Engineer: An arginine sits on a loop in the middle of this site on YqcD, an uncharacterized Bacillus subtilis protein. The binder is an antibody Fv, numbered sequentially along each chain.

The target sequence is: MNIGEAILFKYPTADPTKDFIVQNNGDGTPSYIAEWNIRAPIPTEAELKTWWEELQSTSAYEPPVQVDLLARELSQEKLARKQLEELNQTLGSELSKIKLQLLTLQGGQGS

The starting design is: VH: EVQLVQSGAEVKKPGESLKISCKGSGYTFTRYNIGWVRQMPGKGLEWMGIIYPENSITRYSPSFQGQVTISADKSITTAYLQWSSLKASDTAMYYCARSLGPGIFEYWGQGTLVTVSS VL: DIVMTQTPLSSPVTLGQPASISCRSSQSLLDSDGYNYLSWLQQRPGQPPRLLIYDASNRASGVPDRFSGSGAGTDFTLKISRVEAEDVGVYYCMQDKEKPFTFGGGTKVEIK

Modelled complex:
């Protein structure tokens, strides 16, 4: 089950780089919803499974082709890049706080 | 009926630790995010951060990152806000709120007044 | 951070007359999903905030129809068509498009 595709089936206008984040820890545990910013309750696993099954039954079924796999990889890379940008902004914000605190302790205040 | 019931008012001294709670009832706790909002005496509202209760992933306002810890225990449907070392400037009213999506805060706790004085 | 600027700071209003509160954001709150990520909150004296309006114009459950929200992009307005005594309090706009979520400075509505 691809939970990202199930979510987009239910919420076709959602932005998969902002409105929800699906992560996999790479340790053999299942993928999970890491962030939920859609204006609806966070779906249960049963709801995700139902949406996934509905998607399979309403689509012209074909196995993924290489072009589809590359498109999915590109989407994942774009999401990963956005997550890194958000982390960098968070780290920059924390460094600025630490820098201000250090300048205050050293008898000066600066920007 | 959806309710967020916060722990009672606290009077503390600088340097003490504190953990306040927000218990949700009347809904499935893990289907909604919980945000924390500060209101300093006579001042406006400030968003502190949000927690995604299923996985306990948190996002903080930069102003509060490293100043507080937001956590949750989904087994007892409770979110927490905690300080390791309180300052007088932490004197404020603290609200929890349940969000639909990122920040549509439909339901609010009654608030917890925290007073920190020497 | 998205800066939210409310005007006026205080709005004394005669009972039964309209009130209008303005909120301006430093960046567009319209997202690719077509929604404006703007909420209006009411805080009555001694009470927690209460959601009035979400997505710029949608009334929350249980909110009287004398409250209406309008605007898009960077300019938003909350209107109270006929102010009642129970409407006294401070009103906040809030954006939830980008973290950190930010509030306007508040507008105090009072009966003169």
């Amino acid at each position: 089950m691809n939970i990202g595709e199930a979510i987009l089936f239910k919420y076709p206008t959602a932005d998969p780089t902002k409105d929800f984040i699906v992560q996999n820890n790479g340790d053999g545990t299942p993928s999970y919803i890491a962030e939920w910013n859609i204006r609806a309750p966070i779906p249960t696993e049963a709801e995700l499974k139902t949406w996934w099954e509905e998607l399979q039954s309403t689509s012209a079924y074909e196995p993924p082709v290489q072009v589809d796999l590359l498109a999915r990889e590109l989407s994942q890379e774009k999401l990963a890049r956005k997550q890194l940008e958000e982390l960098n902004q968070t780290l920059g914000s924390e460094l600025s706080k630490i820098k201000l605190q250090l300048l205050t302790l050293q008898g000066g205040q600066g920007s | 009926e959806v309710q967020l019931v916060q722990s009672g008012a606290e009077v503390k001294k600088p340097g003490e630790s504190l953990k306040i709670s927000c218990k949700g009832s009347g809904y499935t706790f893990t289907r909604y995010n919980i945000g924390w909002v500060r209101q300093m005496p006579g001042k406006g509202l400030e968003w502190m951060g949000i927690i995604y209760p299923e996985n306990s992933i948190t996002r903080y306002s930069p102003s509060f990152q490293g100043q507080v810890t937001i956590s949750a225990d989904k087994s007892i449907t409770t979110a927490y806000l905690q300080w390791s070392s309180l300052k007088a400037s932490d004197t404020a009213m603290y609200y929890c709120a349940r969000s639909l999506g990122p920040g549509i805060f439909e339901y609010w706790g009654q608030g917890t007044l925290v007073t920190v004085s020497s | 951070d998205i800066v939210m600027t409310q005007t006026p700071l205080s709005s004394p209003v005669t009972l039964g007359q309209p009130a209008s509160i303005s909120c301006r954001s430093s960046q567009s709150l319209l997202d690719s999903d077509g929604y404006n990520y703007l909420s209006w909150l009411q805080q009555r004296p001694g009470q927690p905030p209460r959601l009035l309006i979400y997505d710029a114009s949608n009334r929350a459950s249980g909110v009287p129809d004398r409250f209406s929200g309008s605007g898009a992009g960077t300019d938003f307005t909350l209107k109270i068509s006929r102010v009642e005594a129970e409407d006294v309090g401070v009103y906040y706009c809030m954006q939830d498009k980008e973290k950190p979520f930010t509030f306007g400075g508040g507008t105090k509505v009072e009966i003169k």

How do they meet?

Analyst: That arginine, target R39, lies against heavy L100 and I104 and light Y35 and Y37, and forms a salt bridge with light D55. The heavy chain also covers the neighbouring target strand and loop, from I33 to T44. All structures and outcomes here are predictions from a model, with no experimental test behind them. Each trial makes a change to the template, meaning the best design so far.

Engineer: What does heavy L100W do in CDR-H3?

Analyst: It ranks slightly worse than the template. Leucine rests on target R39, A40 and P41, while tryptophan keeps R39 and A40 but loses the proline. The broad, rigid ring probably follows this loop less well than a branched side chain.

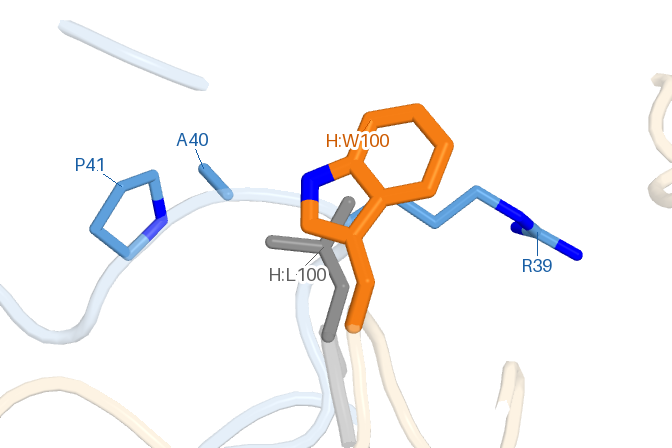
Heavy L100W is shown with the old side chain in gray, the new one in orange, and target R39, A40 and P41 in blue. Throughout, dashed lines are the polar contacts of just the one model drawn; a bond that most other predictions lack is treated as absent in the text.

Engineer: And next door, heavy G101D?

Analyst: That is a large predicted loss. The glycine backbone hydrogen-bonds to the backbone of target I38, and with aspartate the complex cannot be placed reliably. Such a close approach may leave no room for a side chain, though there are no dependable new contacts to confirm it.

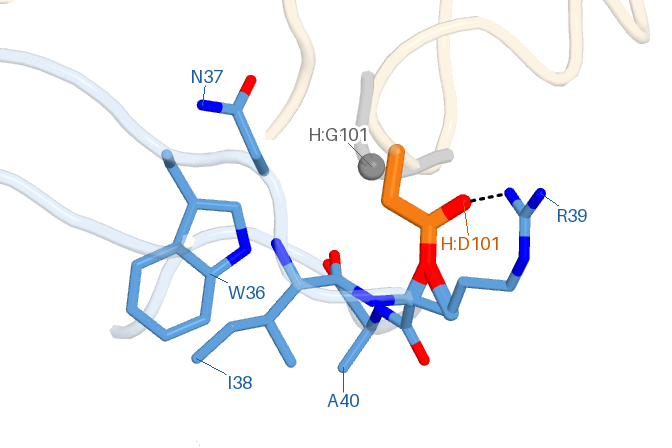
Heavy G101D is shown with the target stretch from W36 to A40.

Engineer: How does light K99Q fare in CDR-L3?

Analyst: It scores about level with the template. Lysine hydrogen-bonds to target N37, which glutamine only grazes. Meanwhile heavy Y52 settles against N37 and heavy P53 against target I42, perhaps offsetting the lost bond. The starting design remains the template.

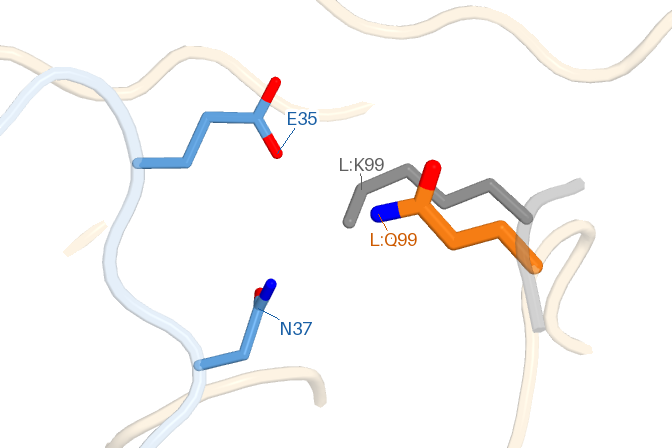
Light K99Q appears beside target E35 and N37.

Engineer: What about heavy N55Q in CDR-H2?

Analyst: It ranks better and becomes the template. Asparagine hydrogen-bonds to the backbone of target I33, whereas glutamine lies against target Y32. The pose shifts, and heavy P53 meets target I42. The extra methylene plausibly gives the reach needed to pack on the tyrosine.

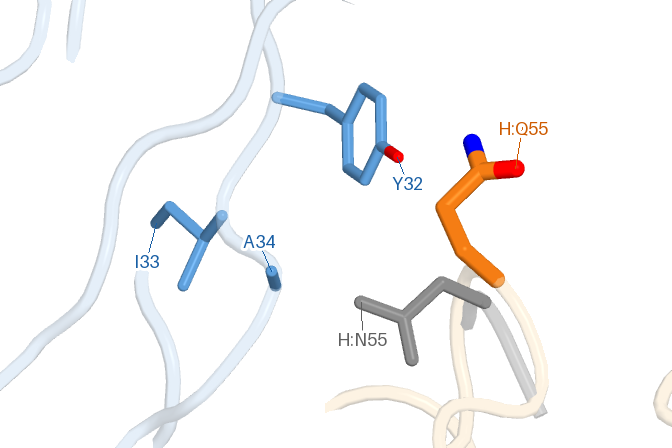
Heavy N55Q is drawn with target Y32, I33 and A34.

Engineer: At the same position, what comes of heavy Q55Y?

Analyst: The ranking hardly moves, so glutamine stays. Tyrosine also rests on target Y32, suggesting that reaching it matters more than having an amide or a ring. Elsewhere, light K99 gains a salt bridge to target E35, while light D55 loses its bridge to target R39.

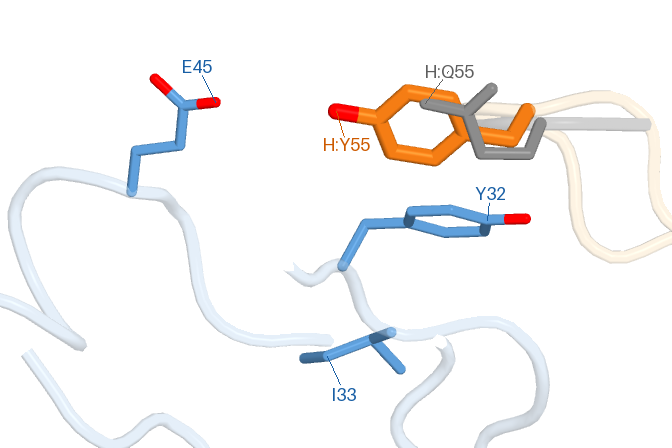
Heavy Q55Y is shown near target Y32, I33 and E45.

Engineer: Back on the light chain, what does K99L do?

Analyst: There is no clear predicted gain or loss. In this template the lysine only brushes target E35 and N37, and leucine makes no lasting contact, so there seems little to lose. Light S32 picks up target Q83, without evident benefit.

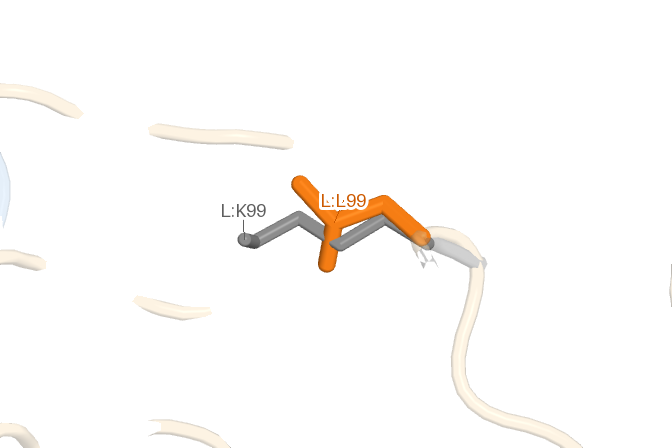
Light K99L is shown with the old binder laid onto the new pose and no target residue near enough to draw.

Engineer: And the charge reversal light K97D, also in CDR-L3?

Analyst: It ranks about the same. Lysine has no steady partner, while aspartate makes a salt bridge and a backbone hydrogen bond with target K18. The charges suit each other, but light Y35 comes off target R39, which may cancel the benefit.

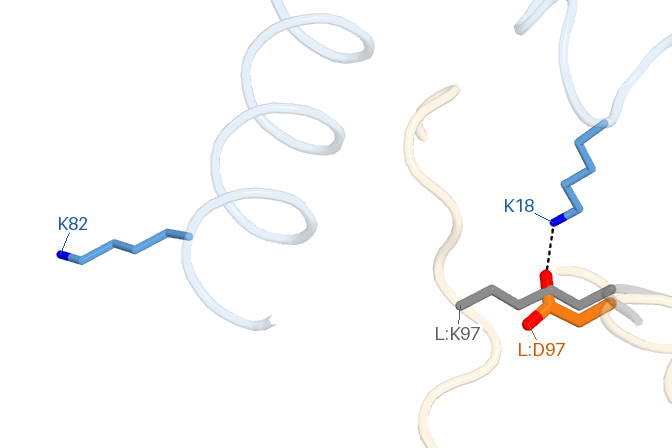
Light K97D appears with target K18 and K82.

Engineer: How about light K99T?

Analyst: This trial also scores level. The short threonine gives up lysine's faint contact with target E35 and N37, and light Y37 and D55 stop packing against target R39. With glutamine, leucine and threonine all tolerated, light position 99 appears to contribute little.

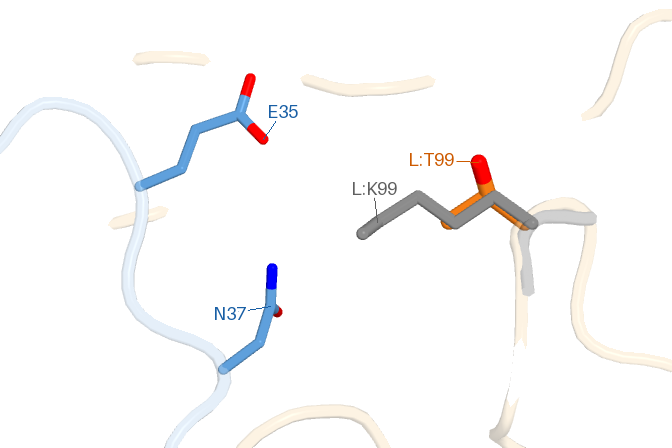
Light K99T is drawn alongside target E35 and N37.

Engineer: What happens with heavy Y52H in CDR-H2?

Analyst: It ranks roughly even with the template. Tyrosine lies across target A34, E35 and W36 and hydrogen-bonds to E35 and N37. In a shifted pose, the smaller histidine bonds to the backbone of target I33 and rests on I33 and I42. One set of contacts apparently substitutes for the other.

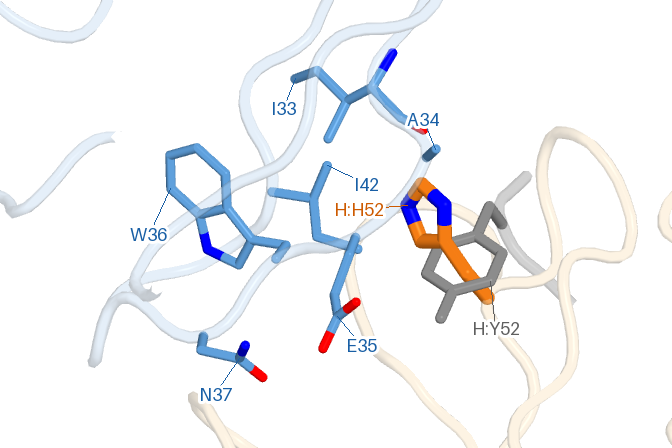
Heavy Y52H is shown with target I33 through N37, and I42.

Engineer: And heavy R59V, further along that CDR?

Analyst: The ranking is essentially unchanged. Arginine lies against target E35 and forms a salt bridge with it, while valine scarcely reaches it. That charge pair seems dispensable, as can happen when water competes for surface charges.

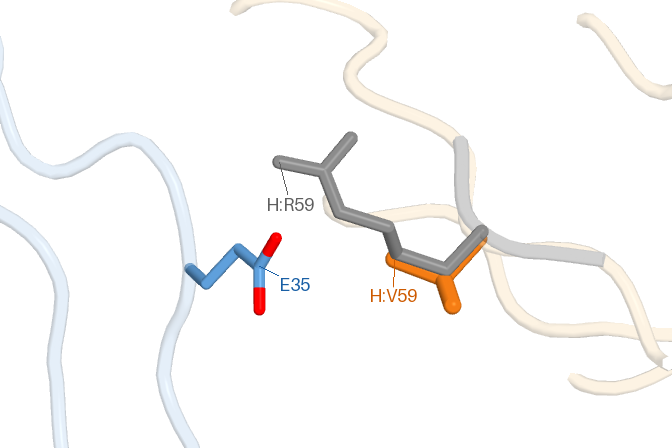
Heavy R59V appears next to target E35.

Engineer: What does light D33H do in CDR-L1?

Analyst: It scores neither clearly above nor below the template, where the aspartate forms a salt bridge with target R39. Histidine instead bonds to the backbone of target T13 and touches T13 and L103 as the pose shifts. Light Y37 gains a hydrogen bond to target K18, while light D31 loses its bridge there. It looks like an even trade, and the template still carries only heavy N55Q.

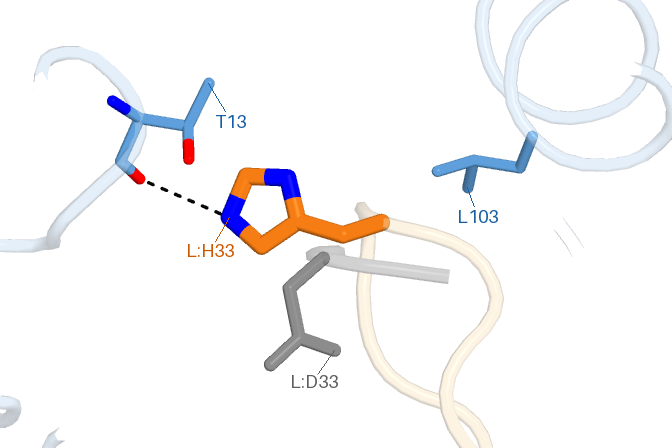
Light D33H is shown with target T13 and L103, the old binder laid onto the new pose.

Engineer: How does heavy I57T fare in CDR-H2?

Analyst: It brings a predicted gain and is carried forward. Isoleucine simply rests on target A34. Threonine hydrogen-bonds to that residue's backbone and packs against target E35, while heavy E54 comes onto target Y32. The gain may reflect a fuller engagement of this strand, here helped by a hydroxyl.

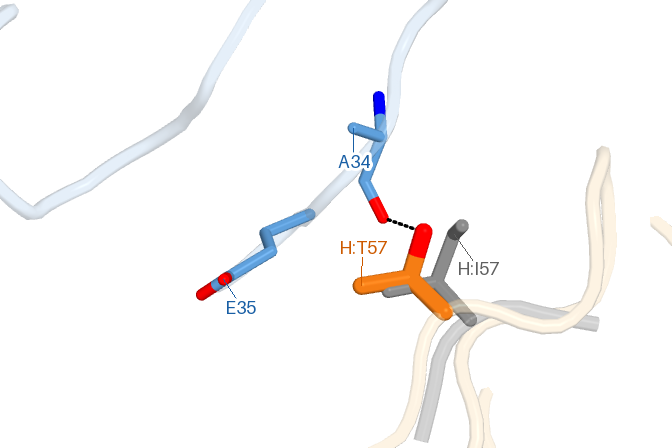
Heavy I57T is drawn with target A34 and E35.

Engineer: What about heavy Y32P in CDR-H1?

Analyst: It scores far below the template. The tyrosine lies against target P41, and the proline variant yields no trustworthy arrangement of the complex. Aromatic rings pair well with prolines, so losing that contact may matter, but the new proline could also distort the antibody loop.

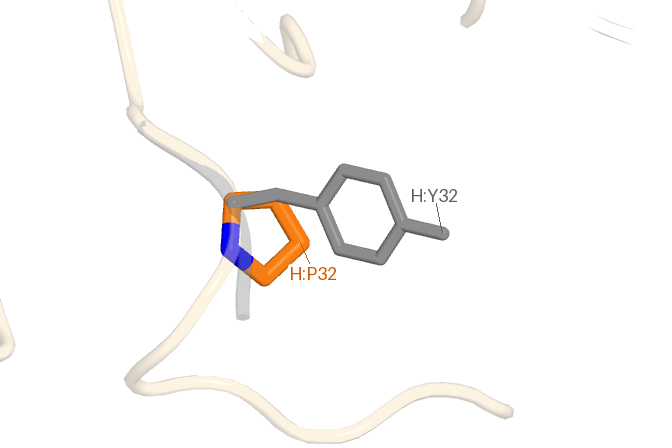
Heavy Y32P is shown with the old binder overlaid on the new pose and no target residue within drawing range.

Engineer: And heavy Y52R?

Analyst: That ranks far worse. Tyrosine's packing on target A34, E35 and W36 and its hydrogen bond to N37 give way to a bond with the target I33 backbone and packing on I33 and I42. The pose shifts, parting heavy R31 from target T44 and heavy E54 from target Y32. Histidine makes the same direct contacts without penalty in the earlier template, so those alone do not explain the loss. Perhaps the position accepts a ring but not a long, charged chain.

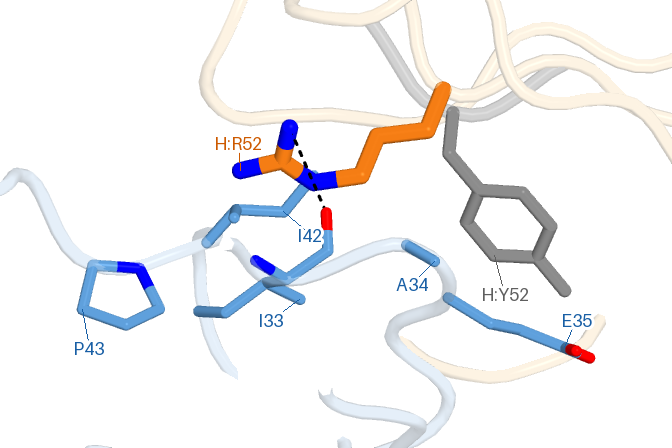
Heavy Y52R appears with target I33, A34, E35, I42 and P43, the old binder laid onto the new pose.

Engineer: What comes of heavy T57W?

Analyst: It scores above the template and replaces it. Threonine's bond to the target A34 backbone goes, but tryptophan covers A34 and E35 and extends to target I21 and Q23 on another strand. So the hydrogen bond is not required. Both steps from isoleucine widen this position's reach over the strands, which is the likelier common cause.

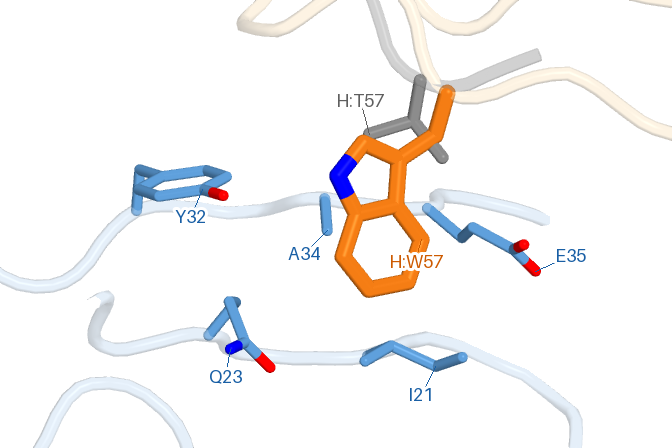
Heavy T57W is shown against target I21, Q23, Y32, A34 and E35.

Engineer: How about heavy N33D in CDR-H1?

Analyst: The predicted loss is large. Asparagine hydrogen-bonds to the backbone of target W36, while aspartate only skims W36 and I42. The shapes are alike, but aspartate lacks the amide that can donate a bond to a backbone carbonyl, which probably explains the drop. Heavy Y52 also loses its bond to target N37.

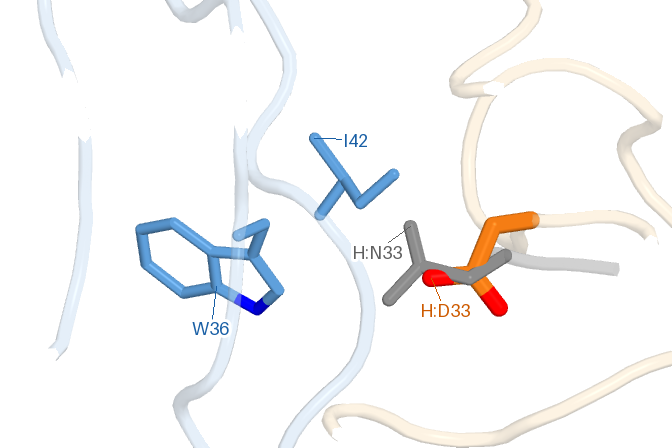
Heavy N33D is drawn beside target W36 and I42.

Engineer: And light Y37R in CDR-L1?

Analyst: It ranks on a par with the template, so tyrosine stays. Both side chains lie against target R39, but arginine also brings positive charge close to target K18 and R39. One would expect repulsion, and the contacts do not show why it goes unpunished.

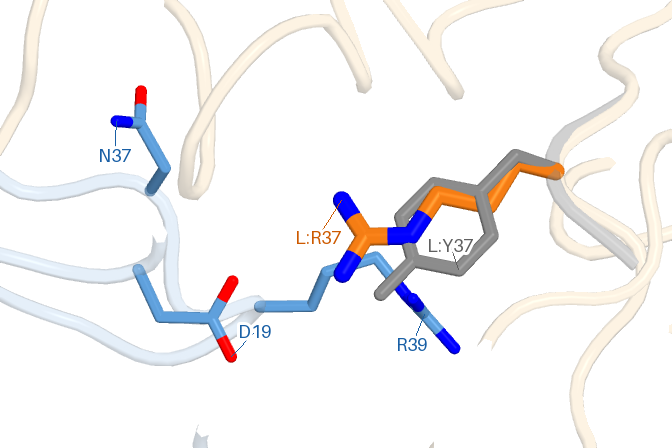
Light Y37R is shown with target D19, N37 and R39, the old binder overlaid on the new pose.

Engineer: Which design comes out best overall?

Analyst: The one with heavy N55Q and heavy I57W, the latter reached through threonine. It ranks far better than the start, and its interface is predicted with confidence.

Its sequence is: VH: EVQLVQSGAEVKKPGESLKISCKGSGYTFTRYNIGWVRQMPGKGLEWMGIIYPEQSWTRYSPSFQGQVTISADKSITTAYLQWSSLKASDTAMYYCARSLGPGIFEYWGQGTLVTVSS VL: DIVMTQTPLSSPVTLGQPASISCRSSQSLLDSDGYNYLSWLQQRPGQPPRLLIYDASNRASGVPDRFSGSGAGTDFTLKISRVEAEDVGVYYCMQDKEKPFTFGGGTKVEIK

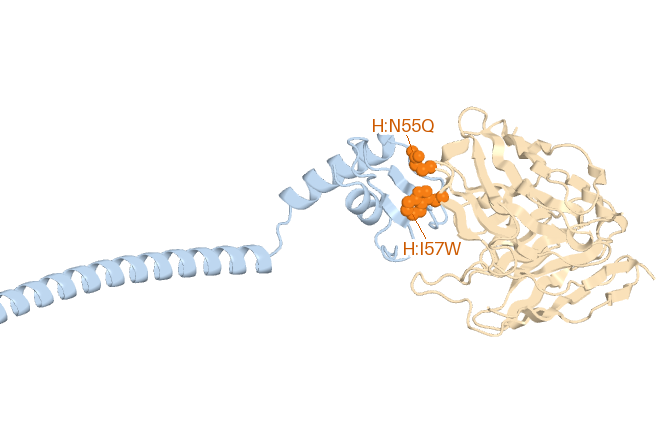
The whole final complex is shown with the target pale blue, the binder pale orange, and the changed side chains, heavy Q55 and W57, as orange spheres.

Engineer: So what does this target want from a binder?

Analyst: The predictions favor broad coverage of the target's strands by CDR-H2. That means a large aromatic at heavy 57, spanning target I21, Q23, A34 and E35, and a side chain at heavy 55 long enough to reach target Y32, such as glutamine or tyrosine.

They also favor keeping the amide of heavy N33 at the target W36 backbone, heavy Y32 and, more mildly, heavy L100 against target P41, and a ring at heavy 52. Glycine is preferred to aspartate at heavy 101, although its backbone bond is absent from the final interface. The changes to avoid are heavy G101D, Y32P, Y52R and N33D.

Around target R39, the final design keeps light-chain tyrosines and aspartates, but single changes at light 33 and 37 are tolerated, as are those at light 97 and 99 and heavy 59. Adding or removing a salt bridge at these positions makes little predicted difference, so the predictions favor attending first to heavy-chain packing and the bond to the target W36 backbone.